# Swapping side chains on a minibinder for a Haemophilus transposase

The starting design was a 77-residue minibinder with no reliable modelled position on its target, the putative REP-associated tyrosine transposase from Haemophilus influenzae. All structures and effects described here came from computation, not from experiments.

Target sequence: MSNYRRDFTKGGLYFFTIVLQDRTKSYLTDYINEFRSAYKQTCEHYPFETVAICILPDHIHLLMQLPENDDNYAIRIAYLKTQFTRQLPKECRQFNKNRQKYRESGIWQRRFWEHLIRDDKDLANHLDYIYYNPVKHGYVEVVKDWPYSSFHRDVKAEIYPEDWGGNPDLKIKGDI

Starting binder: MSDDEIDPDEGPYGIFRKIVLRILNAAEHRAQGMAGKEKKLAIVKRLRRITRRTGSFKRLMEVYRKILAVFYAKDDF

Backbone model:
């Protein structure tokens, strides 16, 4: 079911998929330092905690823990998008001047996927999905080789073994 | 003293409770090499007690976040 009605739970734990408008671009990884800066600015301006994140070239998977008494994940995502976009080179943001009448109105898709985590099995499945995603998309052969995720933090915390191979059962679902 | 502890295999949120207990074990080992070792070990002991007793998913998440904040940098990637 389409999530026309956003789920607004104060202090909720939310899974997001946030996607570039042009899926053929790799801006998120090409400009990872700018993304790190935008992410840090967002956390400082609109506090939240990162339960998990994976940054792919064209999209982000994020488990965001909102503060108690706060349900505004939308302002956080909007601010992140803005802070990242402002740091991109002008060539990424300007209208194409060739013969095409193509106009890029934004760097990001306007909508994002949102899901409130409801229980511990749901959380565990989303963690596995997030960390396996670079292997699923074929960017790396093994999870530990992807540098742009919180997987390595979670290995240090002994949540995952370093040589974790994925969750084969989740391959069936594919695409949250 | 431990009569109100929840068995992760039988009680609610067992999968995540086990994850939190594992991260507490890692935090305990990490504390051995950190400044303020005694205070940090006391935090782990307190958080482990909460983790073994709470029936609340929200409370388990609070423990998880506290461990990350105290023992791991907020820089997540």
């Amino acid at each position: 079911m389409s999530n026309y009605r956003r789920d607004f739970t104060k202090g909720g734990l939310y899974f997001f998929t946030i996607v570039l408008q042009d899926r053929t671009k790799s801006y998120l990884t090409d400009y990872i330092n700018e993304f790190r800066s935008a992410y840090k600015q967002t956390c400082e301006h609109y506090p939240f905690e990162t339960v998990a994140i994976c940054i792919l070239p064209d999209h982000i998977h994020l488990l965001m823990q909102l503060p108690e008494n706060d349900d505004n994940y939308a302002i956080r995502i909007a601010y992140l998008k803005t802070q990242f976009t402002r740091q991109l080179p002008k060539e990424c943001r300007q209208f194409n001047k060739n013969r095409q009448k193509y106009r890029e109105s934004g760097i990001w898709q306007r909508r994002f996927w949102e899901h409130l985590i409801r229980d511990d099995k749901d959380l565990a499945n989303h963690l596995d999905y997030i960390y396996y995603n670079p292997v699923k998309h074929g960017y790396v052969e093994v999870v530990k080789d992807w540098p742009y995720s919180s997987f390595h933090r979670d290995v240090k915390a002994e949540i995952y073994p370093e040589d974790w191979g994925g969750n084969p059962d989740l391959k069936i679902k594919g695409d949250i | 003293m431990s009569d109100d502890e929840i068995d992760p295999d039988e009680g609610p949120y067992g999968i995540f409770r086990k994850i939190v207990l594992r991260i507490l074990n890692a935090a305990e080992h990490r504390a051995q090499g950190m400044a303020g070792k005694e205070k940090k070990l006391a935090i782990v002991k307190r958080l482990r007690r909460i983790t073994r007793r709470t029936g609340s998913f929200k409370r388990l998440m609070e423990v998880y976040r506290k461990i990350l904040a105290v023992f791991y940098a907020k820089d997540d990637f």

Each mutant was built on the running best and ranked against it. Residues belong to the binder unless marked as the target's.

## 1. F16L

F16 sat in helix 1, with no contacts that could be trusted. Predicted binding was greatly improved by leucine, and this mutant became the running best. L16 rested against target D120 and hydrogen-bonded to it through its own backbone. The smaller side chain probably let this end of the helix settle beside the aspartate.

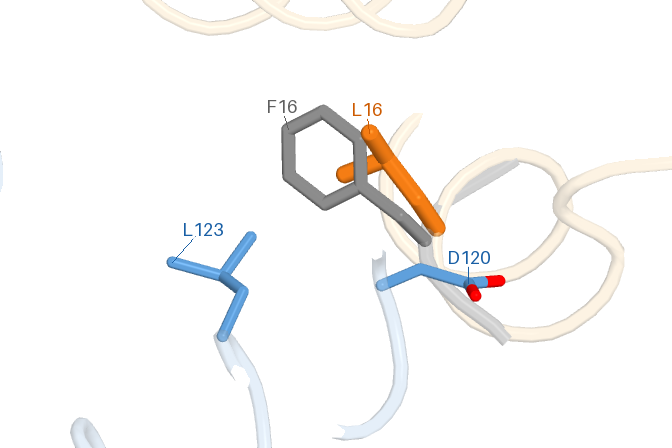
F16L beside target D120 and L123, with the old side chain gray, the new one orange and target residues blue. Dashes in these pictures mark polar contacts in a single prediction; the text counts only contacts that most of the models share.

## 2. I19D

One turn along helix 1, I19 touched target I159. Predicted affinity fell sharply with aspartate, so isoleucine stayed. The mutant had no dependable placement, plausibly because a charged group is costly to bury against a hydrophobic side chain.

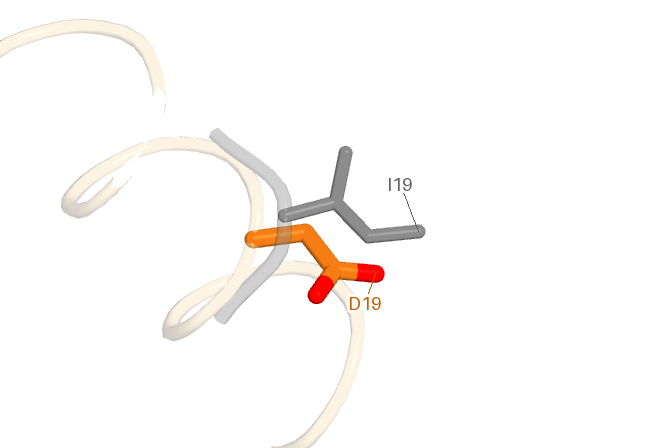
I19D, with the old binder overlaid on the new pose and no target residue near enough to draw.

## 3. Y13N

Y13, in the loop before helix 1, lay against target D120. Asparagine was expected to help slightly and was carried forward. N13 kept that contact and added a hydrogen bond to the same residue's backbone. That may explain the gain, though contacts also changed elsewhere.

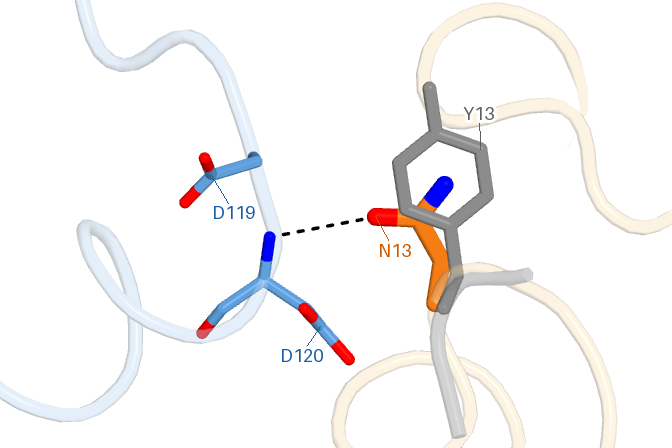
Y13N next to target D119 and D120.

## 4. R22W

R22 in helix 1 hydrogen-bonded to the backbone of target E158 and leaned on target I159. The swap was predicted to impair binding severely and was dropped. W22 met target K156 and A157 instead, and the binder shifted, losing N13's hydrogen bond and I19's contact with target I159. The rigid ring probably could not replace arginine's long, flexible hydrogen-bond donor.

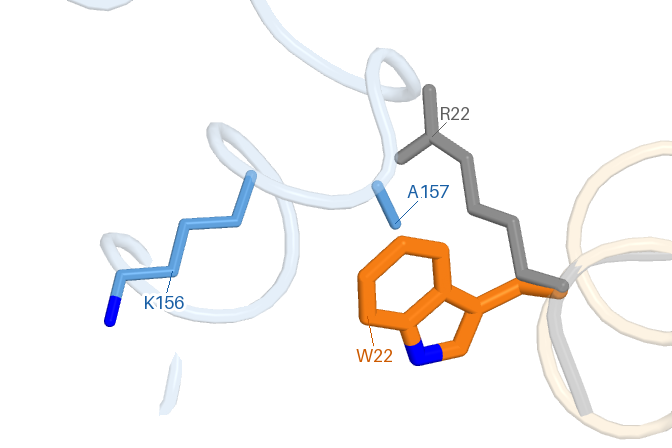
R22W near target K156 and A157, with the old binder overlaid on the new pose.

## 5. K74L

K74, in the tail loop, touched target C43 and formed a salt bridge with target E49. Predicted binding was reduced with leucine, so lysine remained. L74 lay against target K156, while several helix 1 contacts disappeared. Losing the charge pair may have loosened the fit.

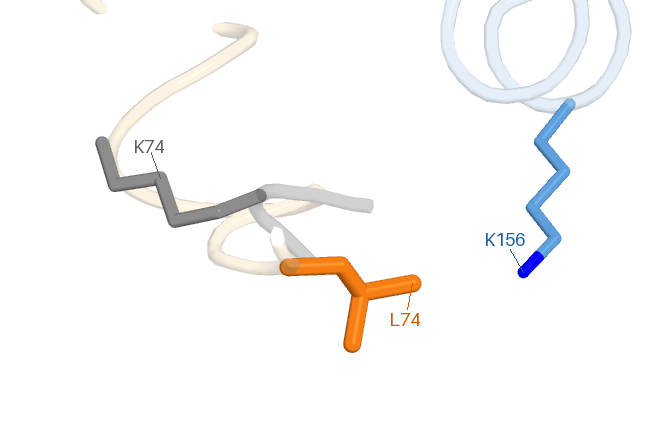
K74L beside target K156, with the old binder overlaid on the new pose.

## 6. N13F

Loop residue N13 touched target D120 and bonded to its backbone. Phenylalanine was expected to hurt badly and was not kept. No trustworthy pose remained. Size alone seems an unlikely cause, since tyrosine had ranked only slightly below asparagine; this acidic neighborhood may call for a polar group.

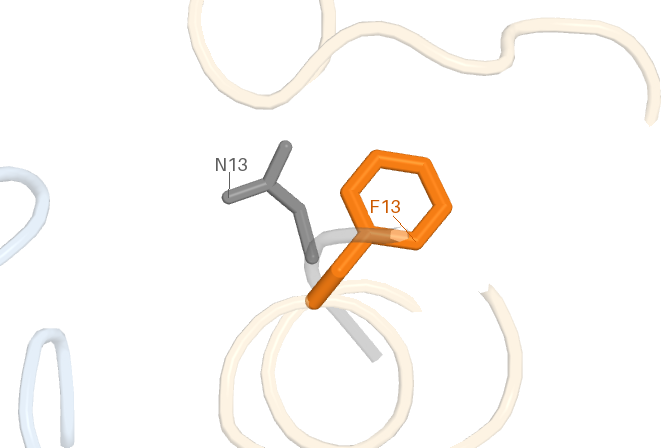
N13F, with the old binder overlaid on the new pose and no target residue in drawing range.

## 7. G14P and K74E

G14 in helix 1 made a backbone hydrogen bond to target D120, while K74 in the tail contacted target C43 and E49. Together, the swaps left predicted binding about unchanged, and neither was adopted. P14, which lacks a backbone NH, only grazed target D120, and E74 found no lasting partner. These losses did not explain the even result.

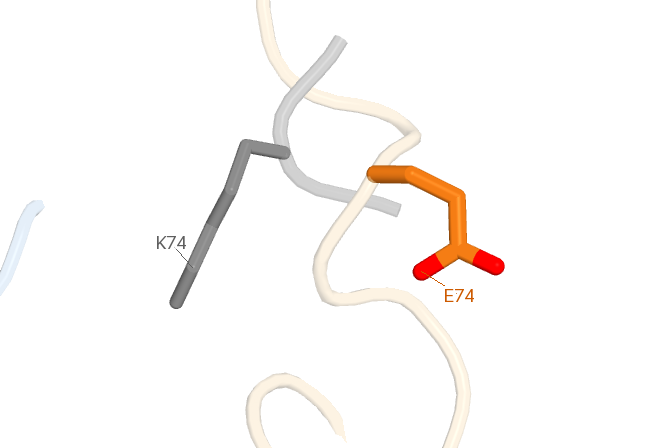
The K74E swap of this pair, with the old binder overlaid on the new pose and no target residue near enough to draw.

## 8. K74E

This mutant changed only K74, the tail's link to target C43 and E49. Predicted affinity fell steeply, and the running best stood. E74 again had no stable contact, and may have been repelled by target E49. Comparison with mutant 7 suggests that G14P offset the damage, perhaps by stiffening the start of the helix, but proline was never tried alone.

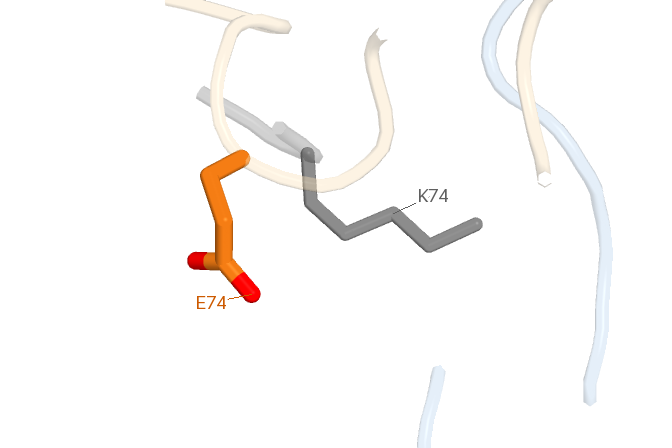
K74E alone, with the old binder overlaid on the new pose and no target residue in drawing range.

## 9. N13Y and R65T

Loop residue N13 bonded to the backbone of target D120, and R65 in helix 3 lay across target E49, Q65 and P67. Predicted affinity rose slightly, making this pair the running best. Y13 touched target D119 and D120, T65 kept target E49 and Q65, and nearby M61 gained target V51.

With tyrosine restored, this design differed from mutant 1 only by R65T, which points to threonine as the source of the gain. Its shorter side chain may have let helix 3 sit more snugly on the target's strands.

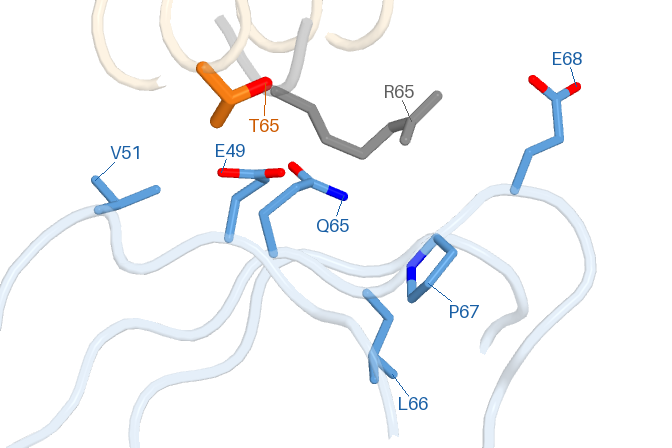
R65T among target E49, V51, Q65, L66, P67 and E68.

## 10. H29R

H29 in helix 1 had no consistent target partner. Arginine made little difference to predicted binding and was left out. R29 did form a salt bridge with target E158, but charge pairs at an interface's edge often add little because water competes for both partners.

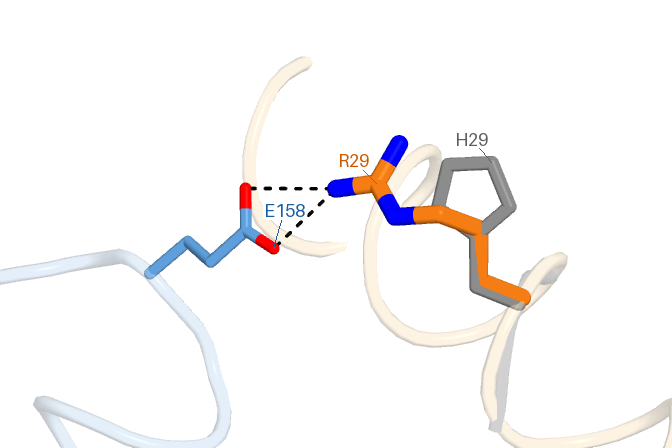
H29R beside target E158.

## 11. Y72F

Y72 in helix 3 rested on target R153, K156 and A157. Removing its hydroxyl was expected neither to help nor to hurt, and tyrosine stayed. F72 touched the same residues, suggesting that the ring did the packing.

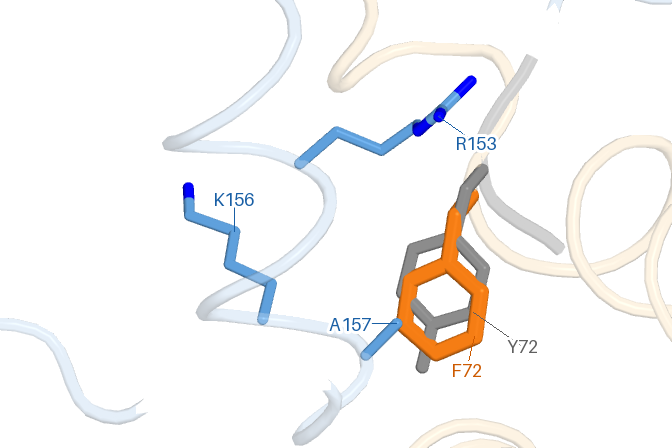
Y72F with target R153, K156 and A157.

## 12. Y13H

Back in the early loop, Y13 contacted target D119 and D120. Predicted binding was essentially unchanged with histidine, so Y13 remained. H13 merely brushed target D120. Set beside the other variants here, this suggests that polarity mattered more than extensive packing.

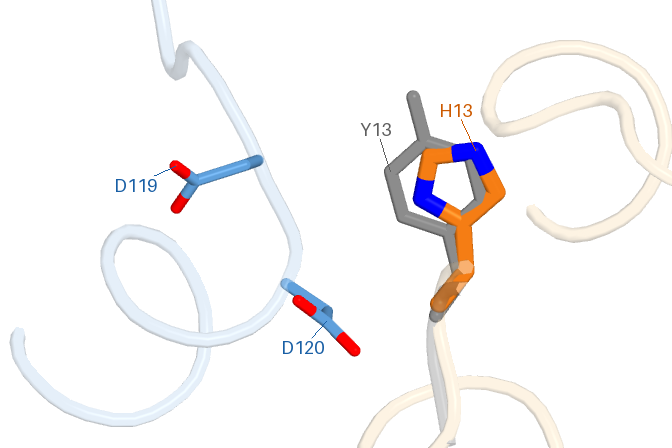
Y13H near target D119 and D120.

## 13. D75W

D75 in the tail touched target R153 and formed a salt bridge with target K156. Predicted affinity held roughly level, and the swap was not retained. W75 reached target Y39, K40 and C43, while D76 took over the salt bridge and F77 lost target F35 and R36. The tail apparently traded one set of contacts for another.

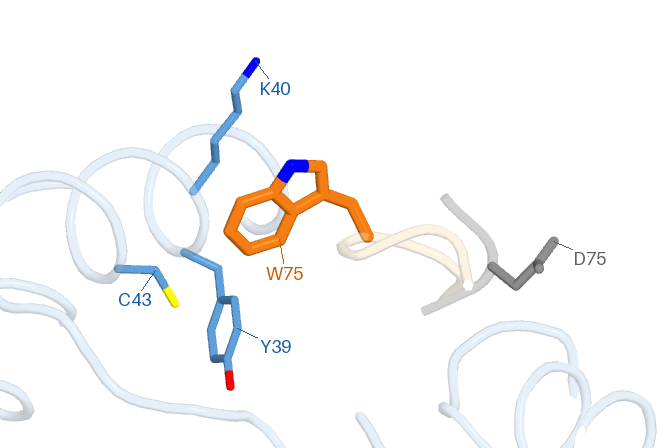
D75W by target Y39, K40 and C43, with the old binder overlaid on the new pose.

## 14. D76Q

D76, also in the tail, paired with target R153. Glutamine was predicted to leave binding much the same and was not taken up. Q76 lay against target T50 instead, so the salt bridge seemed replaceable.

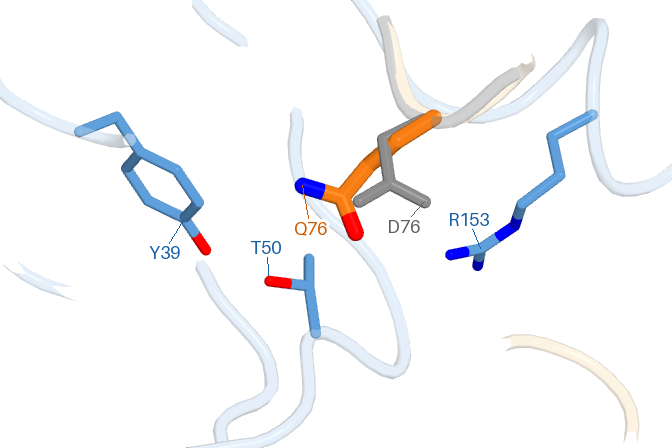
D76Q with target Y39, T50 and R153.

## What this target wants from a binder

Mutant 9 was the overall best, differing from the start by F16L and R65T. Its predicted binding was far better, and its interface was modelled with confidence.

Final binder: MSDDEIDPDEGPYGILRKIVLRILNAAEHRAQGMAGKEKKLAIVKRLRRITRRTGSFKRLMEVYTKILAVFYAKDDF

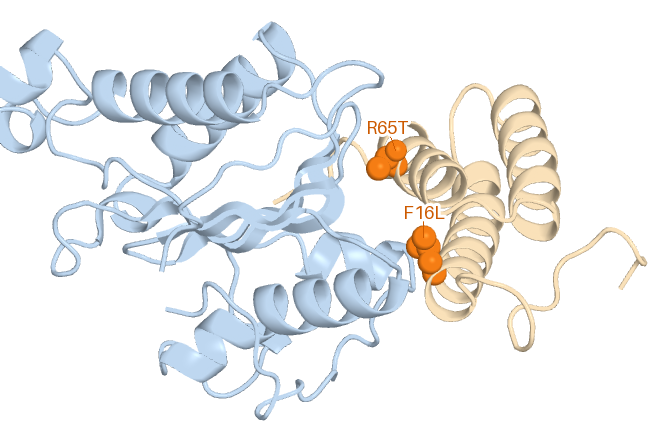
The final complex, with the target pale blue, the binder pale orange and side chains that differ from the start as orange spheres.

The predictions favored seating helix 1 on target D120 through backbone hydrogen bonds from positions 14 to 16, with leucine rather than phenylalanine at 16 and a polar group at 13. Further along, they favored hydrophobic I19 against target I159, and R22 reaching the backbone of target E158.

On helix 3, F57, M61 and Y64 covered the hydrophobic patch around target L13 and V51, though none was varied. Compact threonine had a slight edge at 65, and either aromatic ring suited 72. In the tail, where the untested F77 packed broadly, lysine was preferred at 74, while 75 and 76 each tolerated a swap.

The predictions argued against aspartate at 19, tryptophan at 22, phenylalanine at 13, and leucine or glutamate as a lone swap at 74.